Mutating a minibinder against the kinase ATR

The target is the serine/threonine-protein kinase ATR.

Target sequence: MGRRISMSDLKRPYDKLTKEEKRDPKVMVPIFVNQMLPMWPAVFYKWFLNRFPEPTSWVAAKTAYARSTAVMSIVGYIMGLGDRHGENILFDSKSGEIVHVDFNCMFNAGKLFEIPERVPFRLTHNMIDAFGLTGYEGLFRASCERTLSVMRKEIDTLMSVLTPFIHDPVADSTFKSKTNTIKTVNEVRTRLNGSSHSGLPMSVEGEVTYLIGEATSVDNLSRMYVGWGPYL

Starting binder: DFDDDFDDDDDDFEYIMSLIKKLYKEIKSRAKNNPRLREALDRLFKRAVNIYDNDDDDDDDDDGVAAYLLPLVFALMLFILALLQ

Structure prediction before any mutation:
């Protein structure tokens, strides 16, 4: 169906709600599930069929899509990358890989928005459907686990890359916040170690399961800012 | 003649490695005044080269190391480049 839905149509179900109601899953989940999701059925798989009509290239493109989505999701979580609305995630039409743009919102700054971001990365029903029959439980999950495992093994190398950006106020061409620099470094380290959620270290598999659960949670997605597009 | 583009599994790794090389050069150019970042970048790139060079020698590896680690290095270099802008 080629019907266009305007931005005011997207916002209309939410216009009458108070800030307290927008924080309440009992209010927000029914709107998300019964009104928003039905307007936006999963159609992204069609892009892969149209761009990669030969079966071998289609399989390769979907493989690249799942791996790149997983790598960027885990790296983005560790770095606290926010503001992942759909316009910041692009697709390479030759390979099927995703490419992220606009890294202005980092180190969990999105959790400080007026409508706080409530997911560790973008993983919408449309994106999950495009992985194919296994959804997020196949190559995506395996790639997430592999990525996080490697990042944990390389924690000293990764922190040596990040620390100059956090501690160097003289080279502040990147406009980094100097406030709580030690806190920012510790937050990245605790996310790498899997100890940020309860103080107890999580296994790689446990943390990936937790992160996927948070990213796909209807409670969380329903309370995201509508312009972020949790239903897209 | 269309099969020639997809008969070689190493073509995918050659492409991503070429992207990693381009990012490495770009980041190093922008980080002229940050010797700590340049050292970390060199270490990261050396690891990517080692992964790429050893992929063909490790036929019994169940992990598929290059298929995951080269995209990881690429993603980290994208983040580094973004932080320099």

All structures and binding outcomes here are computed predictions, not measurements.

Leu37Lys + Tyr68Trp: predicted binding improves greatly over the starting design, which has no reliable pose. Binder Lys37, in helix 2, now rests on target Pro164 and Phe165, while Trp68, in helix 3, lies against target Arg146, Thr147 and Val150. The broad indole may anchor the helix, but neither mutation can take the credit alone. This variant becomes the incumbent.

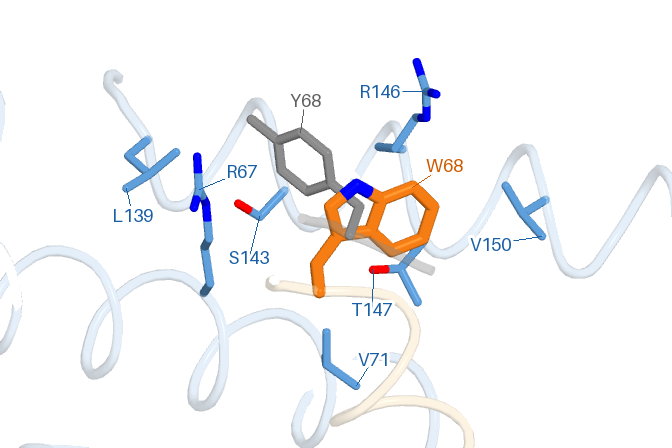
Tyr68Trp near target Arg146, Thr147 and Val150, with the old side chain gray, the new one orange and target residues blue. The close-ups each come from a single predicted structure, whose polar contacts are dashed; the discussion ignores those that don't recur across predictions.

The next trial is Ala40Phe + Leu84Trp, and the predicted call is sharply reduced binding. In the incumbent, Ala40 in helix 2 touches target Val161, and Leu84 in helix 3 touches target Phe165. The variant has no dependable pose, perhaps because one or both rings crowd the interface.

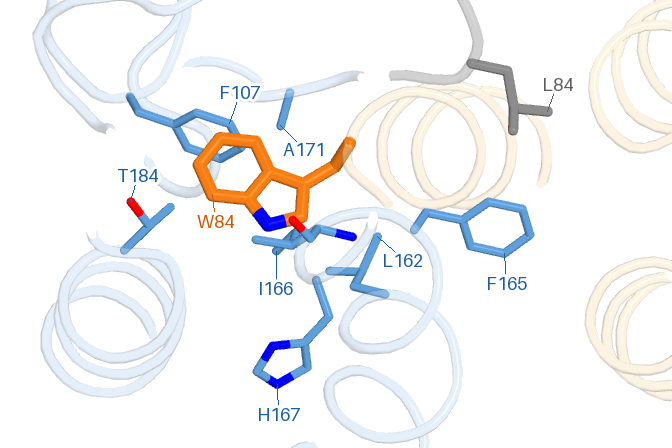
Leu84Trp laid onto the incumbent's pose, near target Phe107 and Phe165.

Ala40Leu + Phe79Tyr is predicted to weaken binding severely. Binder Phe79, in helix 3, normally nestles among target Met72, Val75, Gly76, Met79, Leu81, Phe103 and Met106. No convincing pose remains. Burying a hydroxyl in that greasy pocket could be costly, as could extra bulk at position 40.

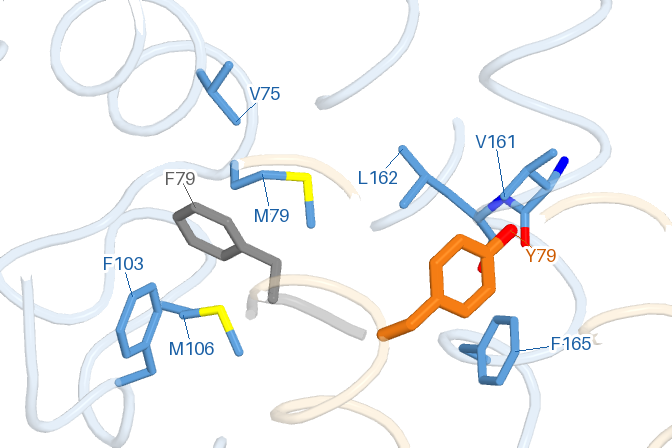
Phe79Tyr laid onto the incumbent's pose, near target Val75, Met79, Phe103 and Met106.

Modelled engagement of the target intensifies with Ile80Leu. In helix 3, the binder's isoleucine touches target Phe165, whereas leucine also reaches Val161. Binder Ile27 gains contact with Phe165 too. Leucine branches farther from the backbone, which probably suits both the helix and this hydrophobic patch. The variant is the new incumbent.

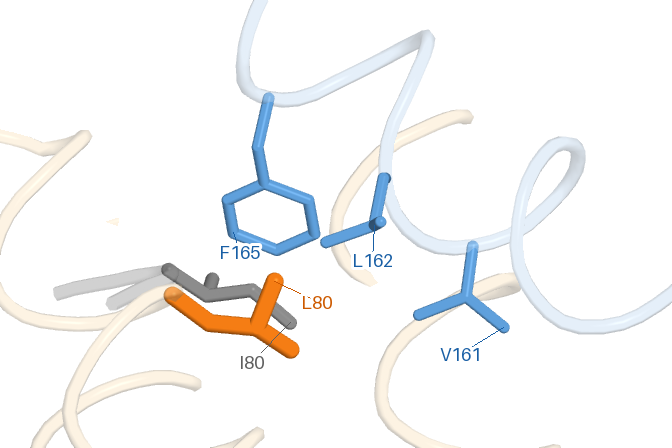
Ile80Leu beside target Val161, Leu162 and Phe165.

The prediction for Lys37Glu + Leu76Arg is badly impaired binding. The incumbent's Lys37 lies on target Pro164 and Phe165 and forms a salt bridge with Asp168, while its Leu76, in helix 3, meets target Leu158. The variant finds no reliable pose. Glutamate may repel Asp168, and arginine may bury a charge, so either could be responsible.

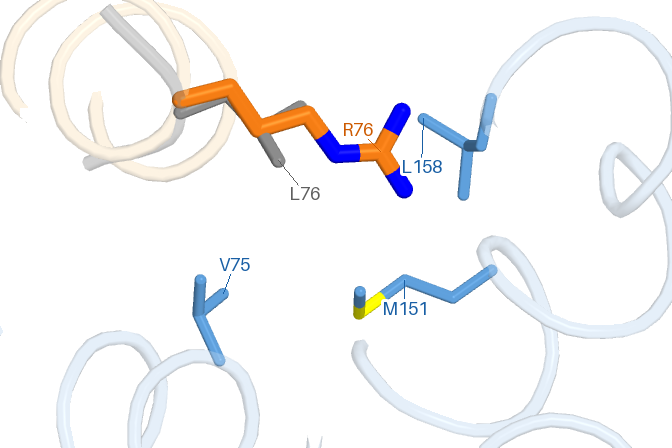
Leu76Arg laid onto the incumbent's pose, near target Val75, Met151 and Leu158.

With Trp68His, the binder's predicted hold is far looser. The tryptophan's packing against target Arg146, Thr147 and Val150 gives way to an uncertain pose. This single mutation shows that position 68 matters, presumably because a smaller, more polar ring cannot cover the same surface.

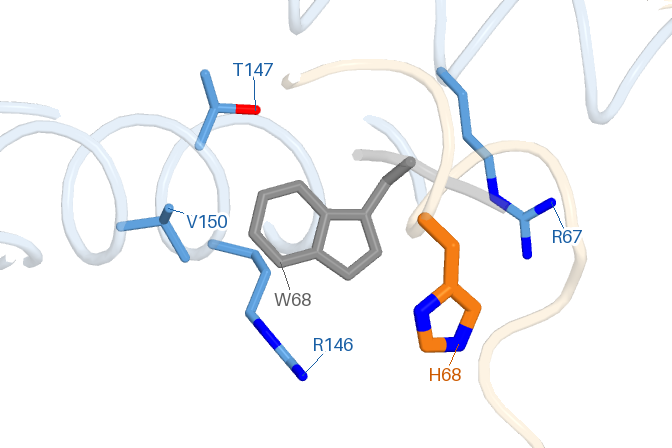
Trp68His laid onto the incumbent's pose, near target Arg67, Arg146, Thr147 and Val150.

Leu41Gln + Phe79Ile: predicted binding deteriorates sharply versus the incumbent, and no pose is trustworthy. Binder Leu41, in helix 2, has no lasting target contact, though it may support the fold. Isoleucine at 79 stays hydrophobic but may underfill the pocket that phenylalanine occupies. The two effects cannot be separated.

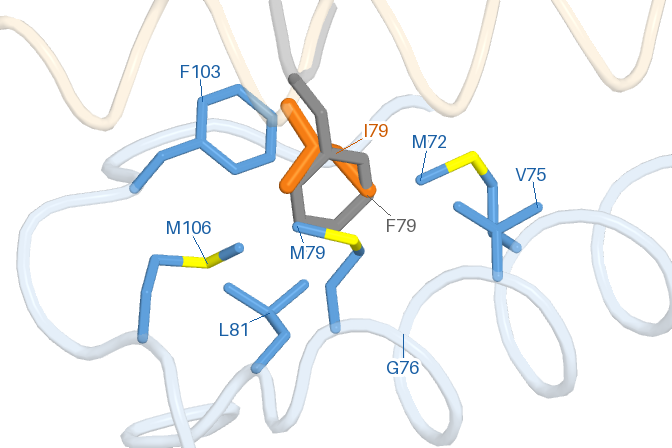
Phe79Ile among target Met72, Val75, Met79, Leu81, Phe103 and Met106.

For Gln85Asn, the predicted call is little change in binding. The binder's terminal residue trades a glancing touch on target Asn104 for one on Ser173, suggesting that it contributes little. Although binder Arg43 and Leu44 gain contacts elsewhere, the incumbent stays.

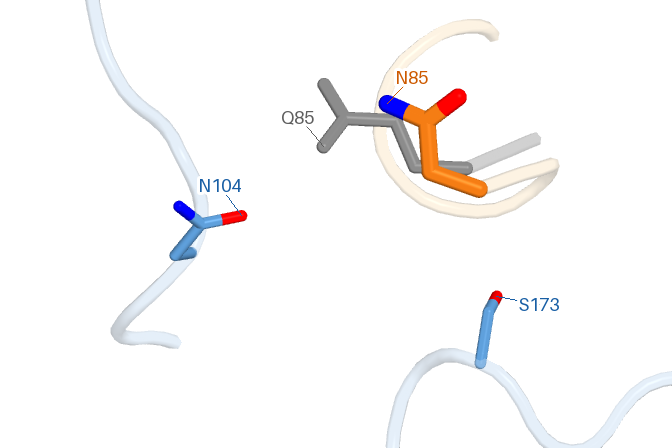
Gln85Asn near target Asn104 and Ser173.

Ala75Leu weakens predicted binding. Binder Ala75, in helix 3, sits against target Val75, and leucine adds Met72. Elsewhere, binder Leu76 moves from target Leu158 to Leu162, and binder Tyr15 loses its hydrogen bond to target Asp92. Despite other new contacts, the larger side chain seems to disturb a close fit.

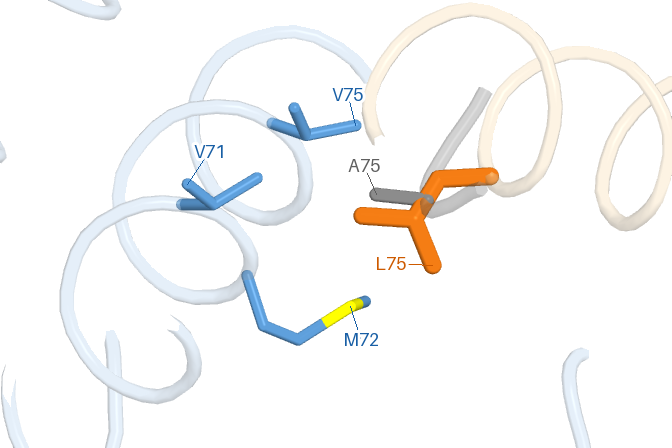
Ala75Leu beside target Val71, Met72 and Val75.

Predicted engagement wanes with Ala40Pro. Both binder residues touch target Val161, so the contacts do not explain the loss. Proline lacks a backbone amide hydrogen and may distort helix 2.

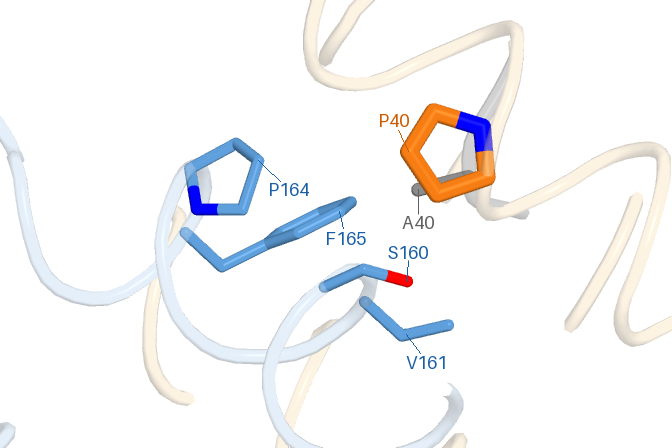
Ala40Pro near target Ser160, Val161, Pro164 and Phe165.

The model's verdict on Asp62Tyr is greatly impaired binding. Neither residue at this binder loop position keeps a steady contact with the target, yet the pose shifts. The effect appears indirect, and its cause is unclear.

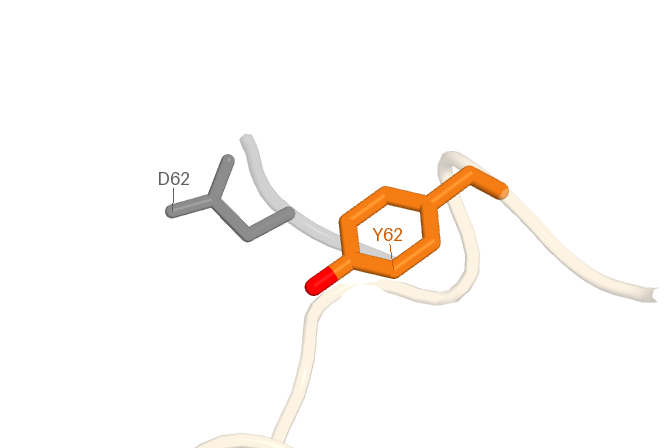
Asp62Tyr with the old binder laid onto the new pose, and no target residue close enough to draw.

Ile27Val leaves the predicted hold looser. This residue in binder helix 1 still touches target Phe165, and binder Lys37 gains packing against target Asp168. The shorter valine may simply cover the aromatic ring less well.

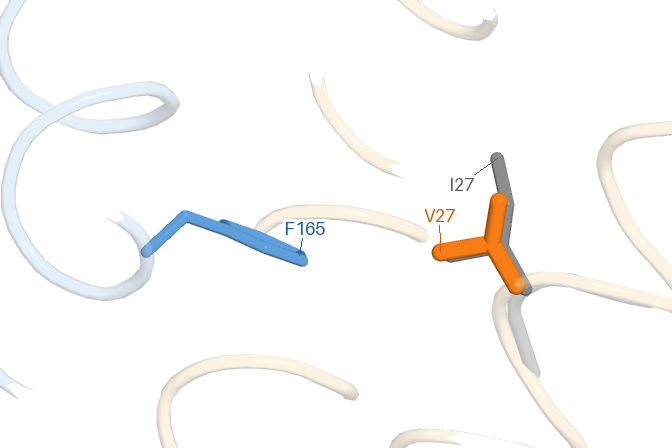
Ile27Val beside target Phe165.

Arg36Asn + Gln85Glu: predicted binding holds about steady versus the incumbent. Binder Arg36, in helix 2, leans on target Pro164, which asparagine only grazes, and Glu85 has no persistent target contact. Both positions seem peripheral, though gains at binder Lys37, Arg43 and Leu44 could mask a loss. The pair is not kept.

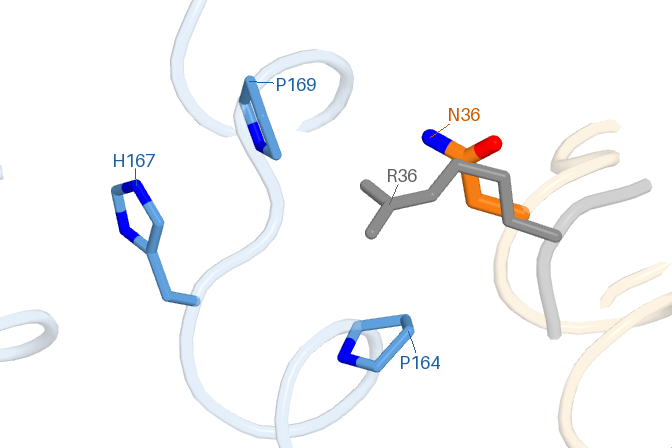
Arg36Asn near target Pro164, His167 and Pro169.

For Leu80Ser, the predicted call is much reduced binding. The binder's leucine covers target Val161 and Phe165, and with serine no credible pose emerges. Together with the earlier preference for leucine over isoleucine, this suggests that the site needs a sizeable hydrophobic group of the right shape.

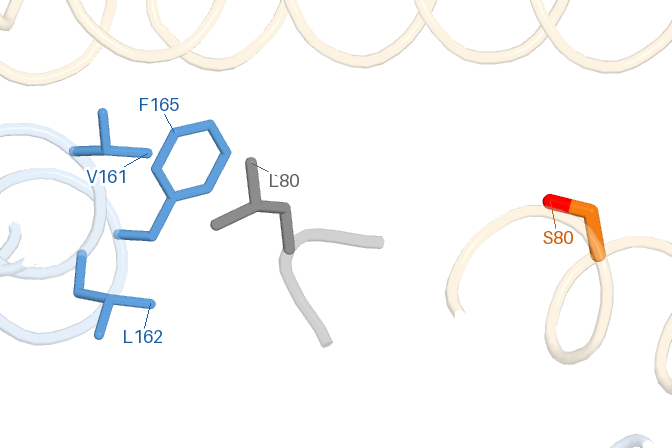
Leu80Ser laid onto the incumbent's pose, near target Val161, Leu162 and Phe165.

Ala75Ser leaves predicted binding essentially unchanged. Serine keeps the contact with target Val75, and binder Arg43 and Leu44 again gain contacts. Since leucine fares worse here, small size appears to matter more than hydrophobicity. The incumbent keeps alanine.

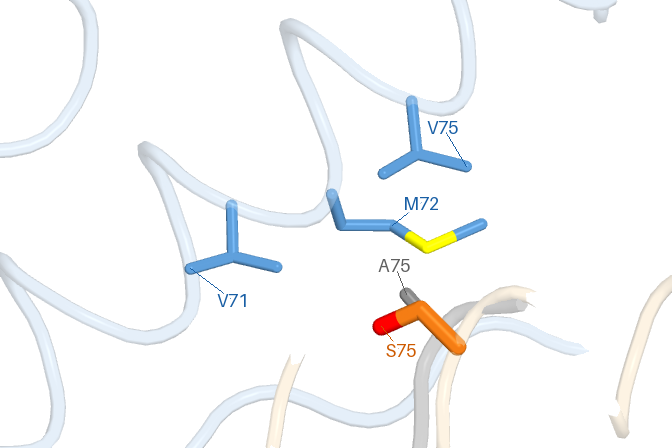
Ala75Ser beside target Val71, Met72 and Val75.

Modelled engagement intensifies with Leu72Val. This residue in binder helix 3 retains target Met151 and exchanges Val71 for Val75, while binder Trp68 picks up Val71. Binder Arg43 hydrogen-bonds to the backbone of target Ser160 and Leu44 meets Val161, but both contacts also appear in variants with no predicted gain. Binder Tyr15 loses its bond to target Asp92. The smaller side chain may let the helix seat better, and this variant becomes the incumbent.

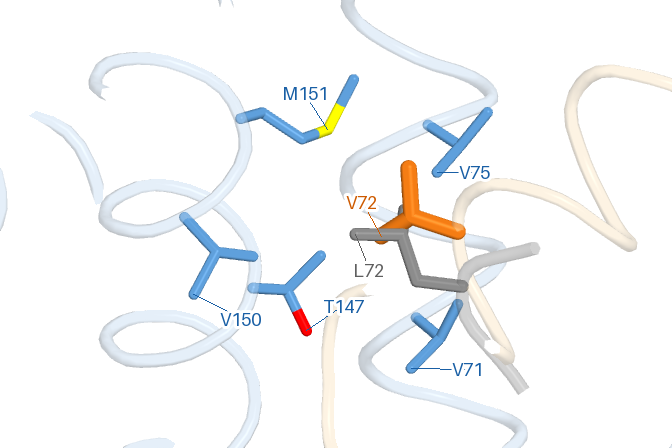
Leu72Val near target Val71, Val75 and Met151.

The prediction for Val65Asp is roughly unaltered binding. Binder Val65, in helix 3, only brushes target Lys153, whereas aspartate forms salt bridges with Arg146 and Lys153 and touches Val150. Exposed charge pairs often barely repay the cost of shedding water, which may explain the result. The mutation is not kept.

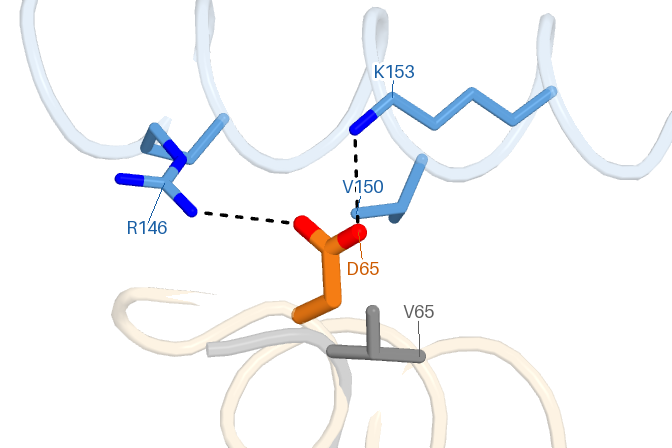
Val65Asp near target Arg146, Val150 and Lys153.

The best design carries Leu37Lys + Tyr68Trp + Leu72Val + Ile80Leu. It has a confidently modelled interface and is predicted to bind far better than the starting binder.

Final binder: DFDDDFDDDDDDFEYIMSLIKKLYKEIKSRAKNNPRKREALDRLFKRAVNIYDNDDDDDDDDDGVAAWLLPVVFALMLFLLALLQ

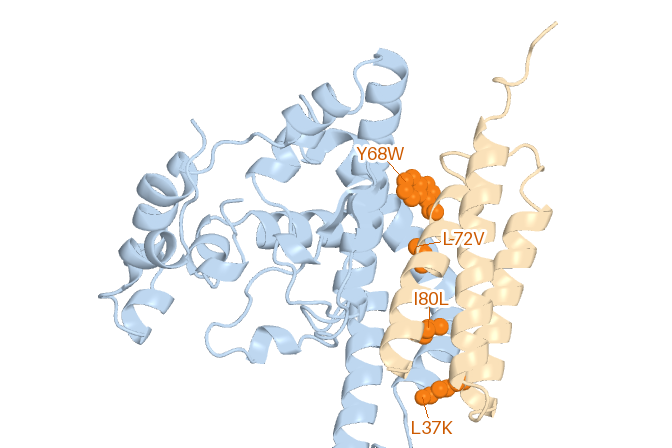
The final complex, with the target pale blue, the binder pale orange and side chains that differ from the start as orange spheres.

The predictions favor a largely hydrophobic interface built on binder helix 3. They favor tryptophan at 68 against target Arg146 and Val150, a compact valine at 72 against Val75 and Met151, and alanine or serine at 75. Leucine at 80 suits target Val161 and Phe165, and the binder's Ile27, Lys37, Leu83 and Leu84 also gather around Phe165. Binder Leu76 on target Leu158 and binder Phe79 in the pocket beside target Phe103 look worth preserving, as does Lys37, although all are tested only in paired mutations. From helix 2, Ala40 and Leu44 meet target Val161. Polar links from binder Arg43, Arg47 and Asp63 reach target Ser160, Glu154 and Arg146, respectively.

The predictions disfavor histidine at binder position 68, serine at 80, valine at 27, leucine at 75, proline at 40 and tyrosine at 62. Less certainly, they warn against bulk at 40 or 84 and against putting polar groups into the hydrophobic patches. Extra salt bridges from position 65 and changes at the tail bring no clear predicted benefit, so a close hydrophobic fit appears to matter most.